Engineer: The nanobody covers a largely helical surface on adenosylmethionine-8-amino-7-oxononanoate aminotransferase.

The target sequence is MGKSCVVSQIDETDRRLIAAIQKAGRATNAELGAMAGVSPSSCHRRIARLEAIGVIQGYAGVIDRRAVGLAATVFVEITLSTQADDVLDAFEREVARIPEVLECHLMAGTADFLLKVVAADTDDFARIHRANLARLPGVAQMQSSFALRSVRESLAVPL

The starting nanobody is QVQLVESGGGSVQAGGSLRLSCAASGNLSGLFLMGWFRQGPGKEREGVASIDVDNGDAYYTDSVKGRFTISQDNAKNTIYLQMNSLKPEDTAMYFCAGYFDTEDSEYYSDIDKYWGRGTQVTVSS

The predicted pose of the binder on its target:
Amino acid sequence: MGKSCVVSQIDETDRRLIAAIQKAGRATNAELGAMAGVSPSSCHRRIARLEAIGVIQGYAGVIDRRAVGLAATVFVEITLSTQADDVLDAFEREVARIPEVLECHLMAGTADFLLKVVAADTDDFARIHRANLARLPGVAQMQSSFALRSVRESLAVPL
Amino acid sequence: QVQLVESGGGSVQAGGSLRLSCAASGNLSGLFLMGWFRQGPGKEREGVASIDVDNGDAYYTDSVKGRFTISQDNAKNTIYLQMNSLKPEDTAMYFCAGYFDTEDSEYYSDIDKYWGRGTQVTVSS
């Protein structure tokens, strides 16, 4: 069937390429092509398109946080005093500026936001909490939970 | 050597339309994909639409699908972005990009691309 180029943007070959990239991030076009069943040129063109449409958001090294002195992971539940749009916008702008906050999610439930925060240890987290988190606009309540150990962290998405 | 020049930006009210153009010039040998990116206030640059310049296949990000149409005029080495049903969220600097297939591309992460200077689109409510 003749395909509208806008009906499906990711075909089965694209899925194999994405899966391969997640397993072999330093692979060549030739190596990825072999894994996905396409030529190196087709691999290169497909990956360029996947970047252009935002399926591939970028490439980054995966770092052991303990090796760089960031051994603590803390999950922080935040409740705001109001859900007014200007307060939400201000909170989101300010939390984005805190490098130790690796994730920030707007939640459905009792807490408004869930943050994933990295720190060297509990003393360092107390500094981050006092200097940054407690100053976020609109915060009414915070509850921090320290991760005892990380059992699984994956950047890969299932395909 | 490669030059991409955007035009057609401006201000419109929500629900309005604009048509962007991007003309490519210079050594276009190896050009296989052209597209549009945008960067809104306080946001990262994101893809909008692209077109395979050899076969005309068009690709869109979900937020613009059905509202925007990318097309090309190969005789003029120009792509267009027809933007309909514009929303305030579409307010951004719109950049043209060109992607080149070179013999030197060994790694999938090494993609030759060139950017235009951008054209501003502002959608008021």

What does that surface offer?

Analyst: One target helix presents H44, R45, A48, R49 and A52, mixing positive charge with small nonpolar side chains. Nearby lie a loop from G25 to T28 and a hydrophobic patch including I21, L32 and I47. Numbering is sequential along each chain, with no antibody scheme. All structures and binding effects here come from computation, not laboratory measurement.

Engineer: What does the swap Y59G in the binder's CDR2 do?

Analyst: It is predicted to improve binding, and this candidate becomes the current lead. The tyrosine lay against target R49 and I53, whereas glycine only grazes Q9 and I53. Binder F32, L33 and F37 gain contacts along the helix, so removing the ring may let the nanobody settle better.

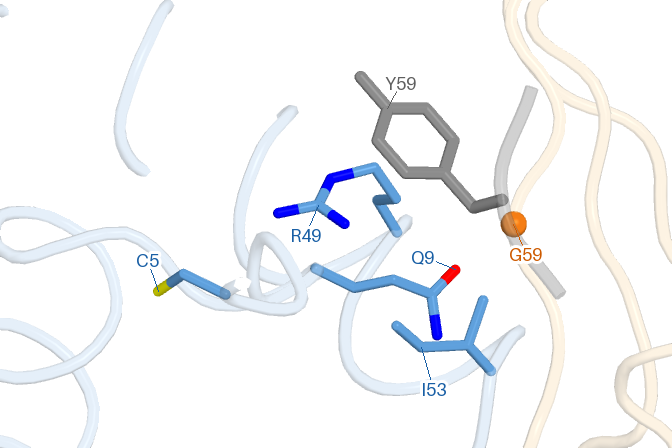
Y59G near target Q9, R49 and I53, with the old side chain gray, the new one orange and target residues blue. Each close-up shows one of several predicted models, with close polar atoms joined by dashes; the description keeps to bonds found in a majority of the models.

Engineer: And Y99W with I111L, in CDR3?

Analyst: Predicted binding is about the same, so neither is kept. Tryptophan retains contact with target A48 and reaches A52, but gives up the tyrosine's hydrogen bond to E51. I111 only brushed target H44, and leucine finds no lasting partner.

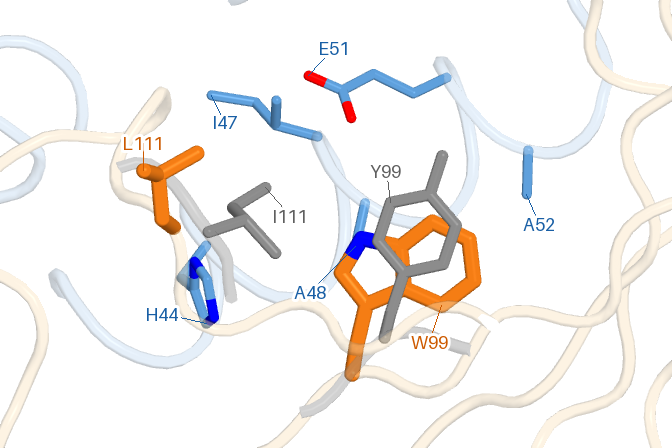
Y99W and I111L with target H44, A48, E51 and A52.

Engineer: How about G59H with Y107R?

Analyst: The modelled interaction gets weaker, and the current lead stays. Histidine restores bulk against target Q9, R49 and I53. Arginine replaces a ring resting on target R26, A27 and T28, and hydrogen bonds to the R26 backbone while bringing like charges together. Crowding or repulsion could be responsible.

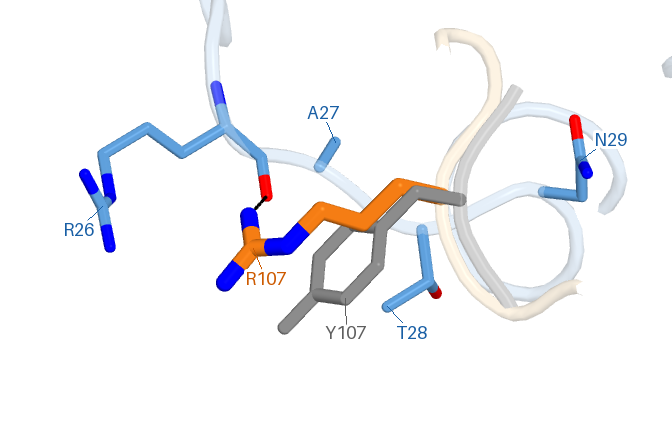
Y107R beside target R26, A27, T28 and N29.

Engineer: What about F32Y in CDR1?

Analyst: Predicted binding hardly moves, so F32 stays. Either ring sits against target H44, R45 and A48. Tyrosine adds a hydrogen bond to H44, with no evident benefit.

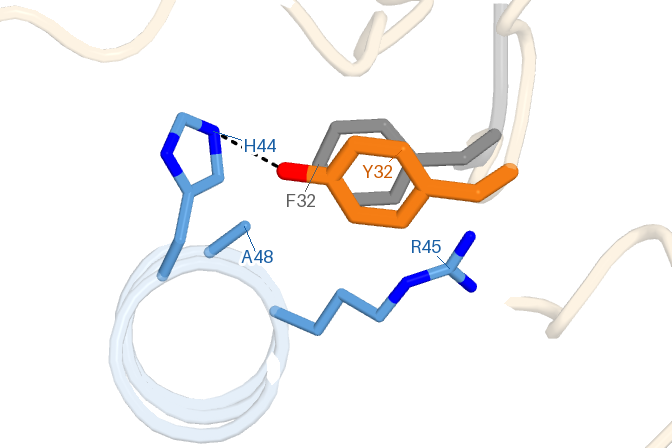
F32Y against target H44, R45 and A48.

Engineer: Suppose F32D comes with D101L?

Analyst: That is a predicted loss, and both are dropped. Aspartate at 32 forms a salt bridge with target R45 but abandons H44 and A48. Leucine at 101 covers those residues while surrendering its own position's salt bridge to R45. The original placement of ring and charge seems to fit better.

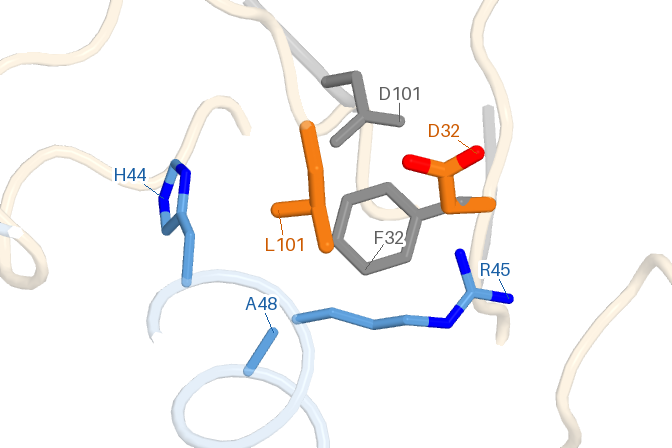
F32D and D101L around target H44, R45 and A48.

Engineer: What happens with S105E and E106R?

Analyst: Predicted binding is stronger, making this the current lead. Position 105 moves from skimming target N29 and H44 to skimming T28 and A30. R106 loses the glutamate's contact with T28, but keeps the backbone pairing with N29 and adds another hydrogen bond there through its backbone. Binder D54 also forms a salt bridge with target R45. The loop may be better seated, though neither swap can be credited alone.

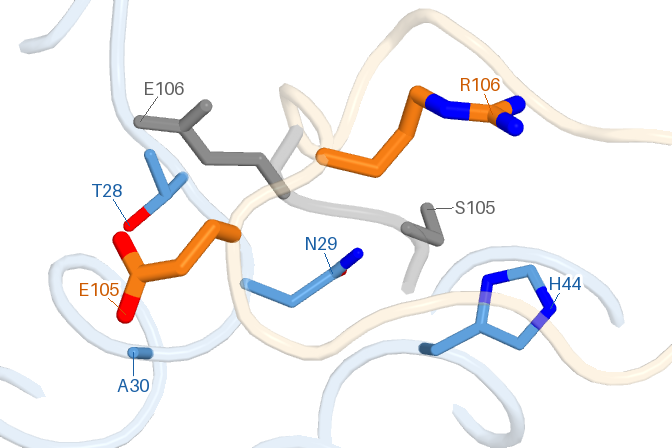
S105E and E106R near target T28, N29, A30 and H44.

Engineer: And shortening side chains with T102S and E105D?

Analyst: There is no real predicted change, and the current lead stands. Serine meets target H44 as threonine did, while aspartate, like glutamate, only brushes T28. Binder R106 loses its added hydrogen bond to N29, suggesting that bond is not essential.

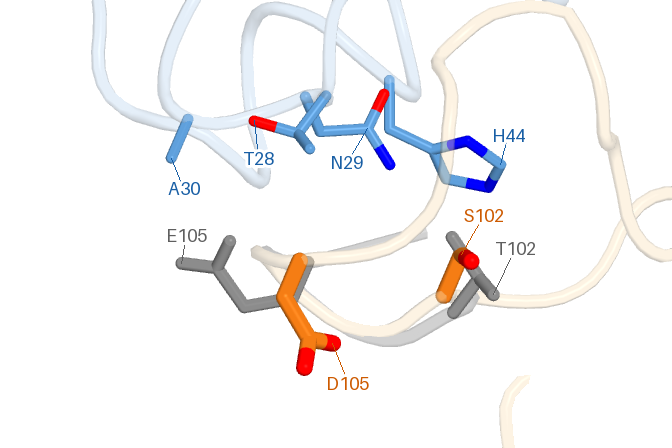
T102S and E105D near target T28, N29, A30 and H44.

Engineer: What does Y108F do?

Analyst: The modelled interaction holds steady, so Y108 remains. Phenylalanine loses the hydrogen bond to the target's A24 backbone, but still nestles against I21, A27, L32 and Y59, and adds G25 and I47. The ring appears to matter more than the hydroxyl here.

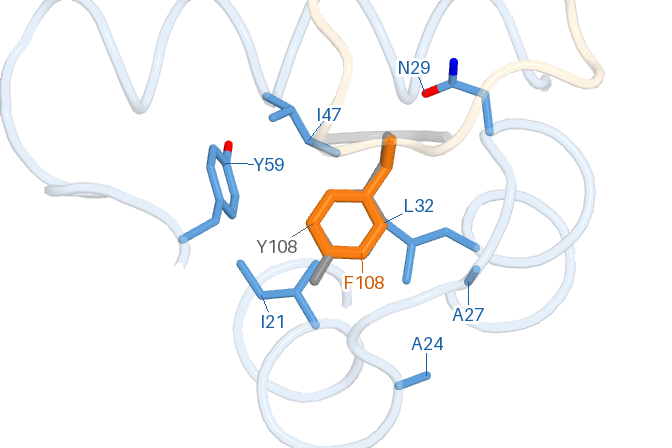
Y108F among target I21, A24, A27, L32, I47 and Y59.

Engineer: How do L33S and S109G fare?

Analyst: They are predicted to impair binding severely, and are discarded. Binder L33 rested on target A48 and R49, and S109 on target Y59. The candidate has no reliable bound arrangement, so new contacts cannot be described. Lost hydrophobic cover or a floppier CDR3 could each contribute.

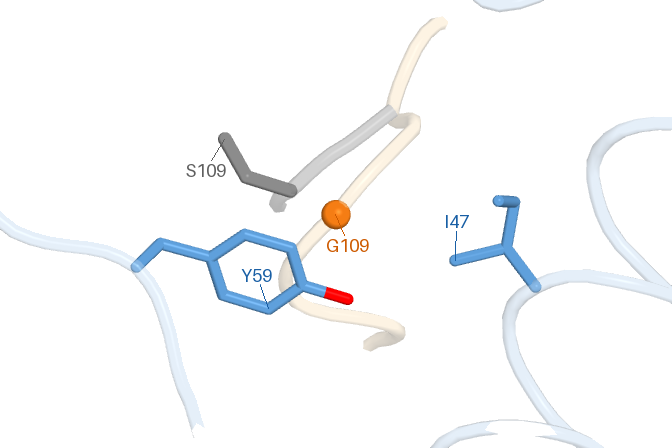
S109G near target I47 and Y59, with the variant laid onto the earlier design's pose.

Engineer: What about Y99Q alone?

Analyst: Predicted binding is weaker, so the tyrosine stays. It touched target A48, E51 and A52 and hydrogen bonded to E51, while glutamine keeps only A48. Binder D104 also loses its hold on target N29, A30 and P40. Since tryptophan was tolerated, a large ring here probably helps position CDR3.

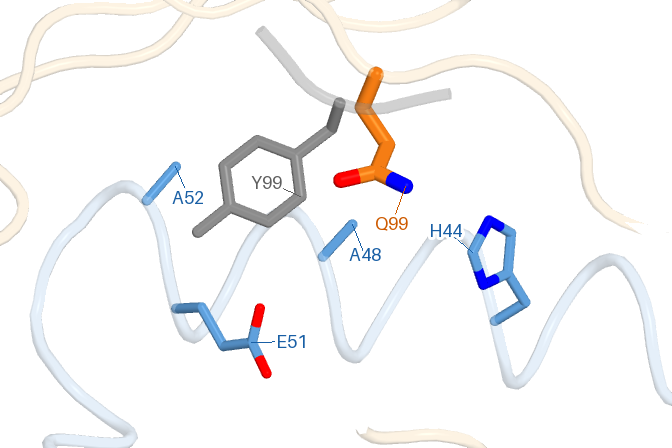
Y99Q beside target H44, A48, E51 and A52.

Engineer: And S109R?

Analyst: It leaves predicted binding essentially unchanged and is not kept. Arginine preserves the serine's contact with target Y59 and adds a hydrogen bond to the G25 backbone. Binder Y107 loses its hydrogen bond to target R26, perhaps offsetting that.

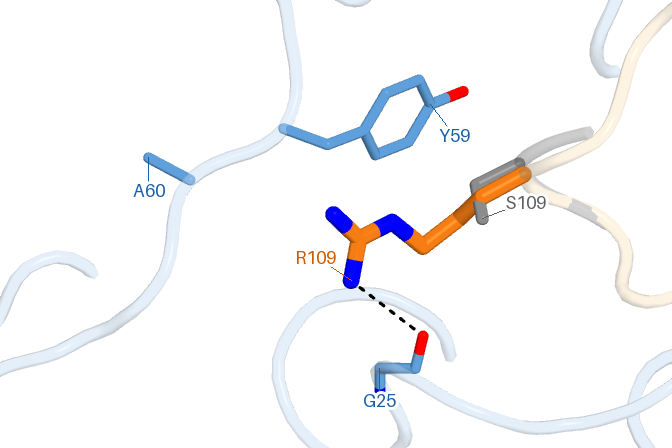
S109R near target G25, Y59 and A60.

Engineer: What comes of F32L with F100S?

Analyst: A large predicted loss, so the current lead is retained. Leucine touches target H44 and R45 but misses A48. Serine keeps the backbone hydrogen bond that F100 made to H44. Binder F37 and Y99 lose interactions with target E51, and T61 with I53. The rings may support the wider interface, but their roles cannot be separated.

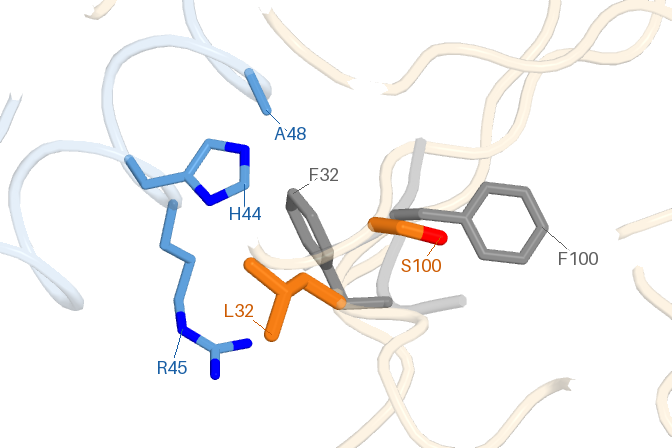
F32L and F100S by target H44, R45 and A48.

Engineer: How about D104P with Y107D?

Analyst: The modelled interaction gets stronger, and this becomes the current lead. Proline keeps the aspartate's backbone bonds with target N29 and A30 and its contact with P40, possibly stiffening the loop. D107 gives up the tyrosine's packing and hydrogen bond at target R26 and only grazes that region, though its negative charge may suit the nearby arginine. Binder Y108 regains target I47. Either swap could drive the result.

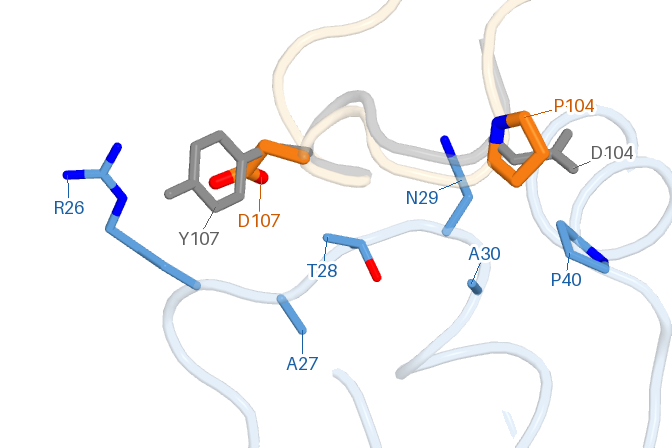
D104P and Y107D along target R26, A27, T28, N29, A30 and P40.

Engineer: What if F32Y and Y108F are now combined?

Analyst: Together they are predicted to impair binding, and neither is adopted. Y32 again adds a hydrogen bond to target H44, and F108 keeps the tyrosine's contacts while adding G25. Each was neutral alone in an earlier design, and the contacts do not explain the difference.

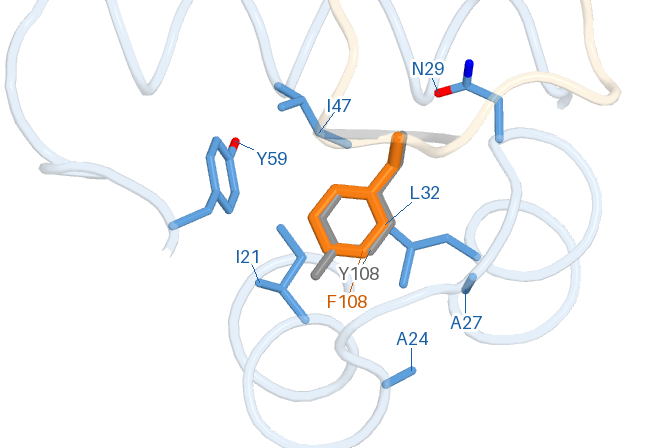
Y108F beside target I21, A27, L32, I47 and Y59.

Engineer: And T102L with R106Y?

Analyst: Predicted binding weakens, so the current lead holds. T102 touched target H44 and R106 bonded to N29, but neither replacement keeps a stable contact. Binder P104 also loses its backbone bonds with target N29 and A30, suggesting that this stretch of CDR3 shifts away.

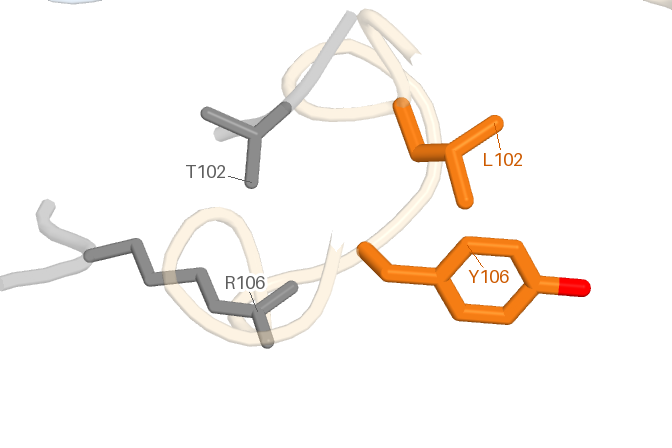
T102L and R106Y, with the old binder laid onto the new pose and no target residue close enough to draw.

Engineer: Which design comes out best overall?

Analyst: The one carrying Y59G, D104P, S105E, E106R and Y107D. Its predicted binding is far stronger than the starting design's, with moderate confidence in the modelled interface.

Its sequence is QVQLVESGGGSVQAGGSLRLSCAASGNLSGLFLMGWFRQGPGKEREGVASIDVDNGDAGYTDSVKGRFTISQDNAKNTIYLQMNSLKPEDTAMYFCAGYFDTEPERDYSDIDKYWGRGTQVTVSS

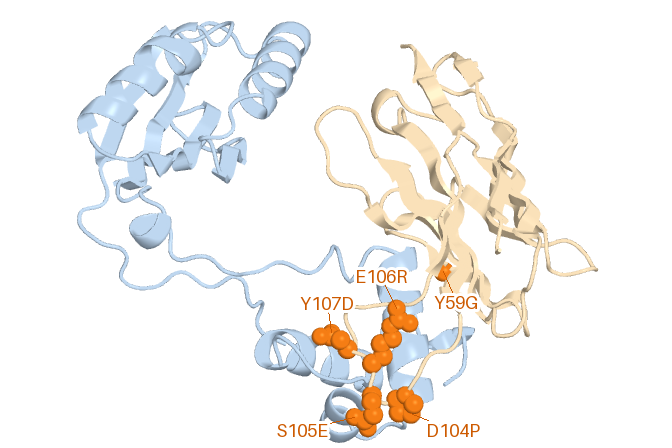
The final complex, with the target pale blue, the binder pale orange and side chains that differ from the start as orange spheres.

Engineer: So what does this target want from a binder?

Analyst: The predictions favor nonpolar cover over the target helix around A48, supplied by a ring at binder 32, leucine at 33 and a large aromatic at 99. Beside that cover, binder D101 pairs with target R45 and binder K113 with target E51. An aromatic at binder 108 fills the patch formed by target I21, L32, I47 and Y59, while the backbone of binder P104 and R106 holds the target around N29 and A30.

They also favor glycine at binder 59 and, in combination with P104, aspartate at 107. They argue against glutamine at 99, and against combinations that shrink 32, 33 or 100, place positive charge near target R26, or put bulky nonpolar groups at 102 and 106. Extra side-chain hydrogen bonds bring no predicted gain by themselves, and swaps tolerated separately need checking together.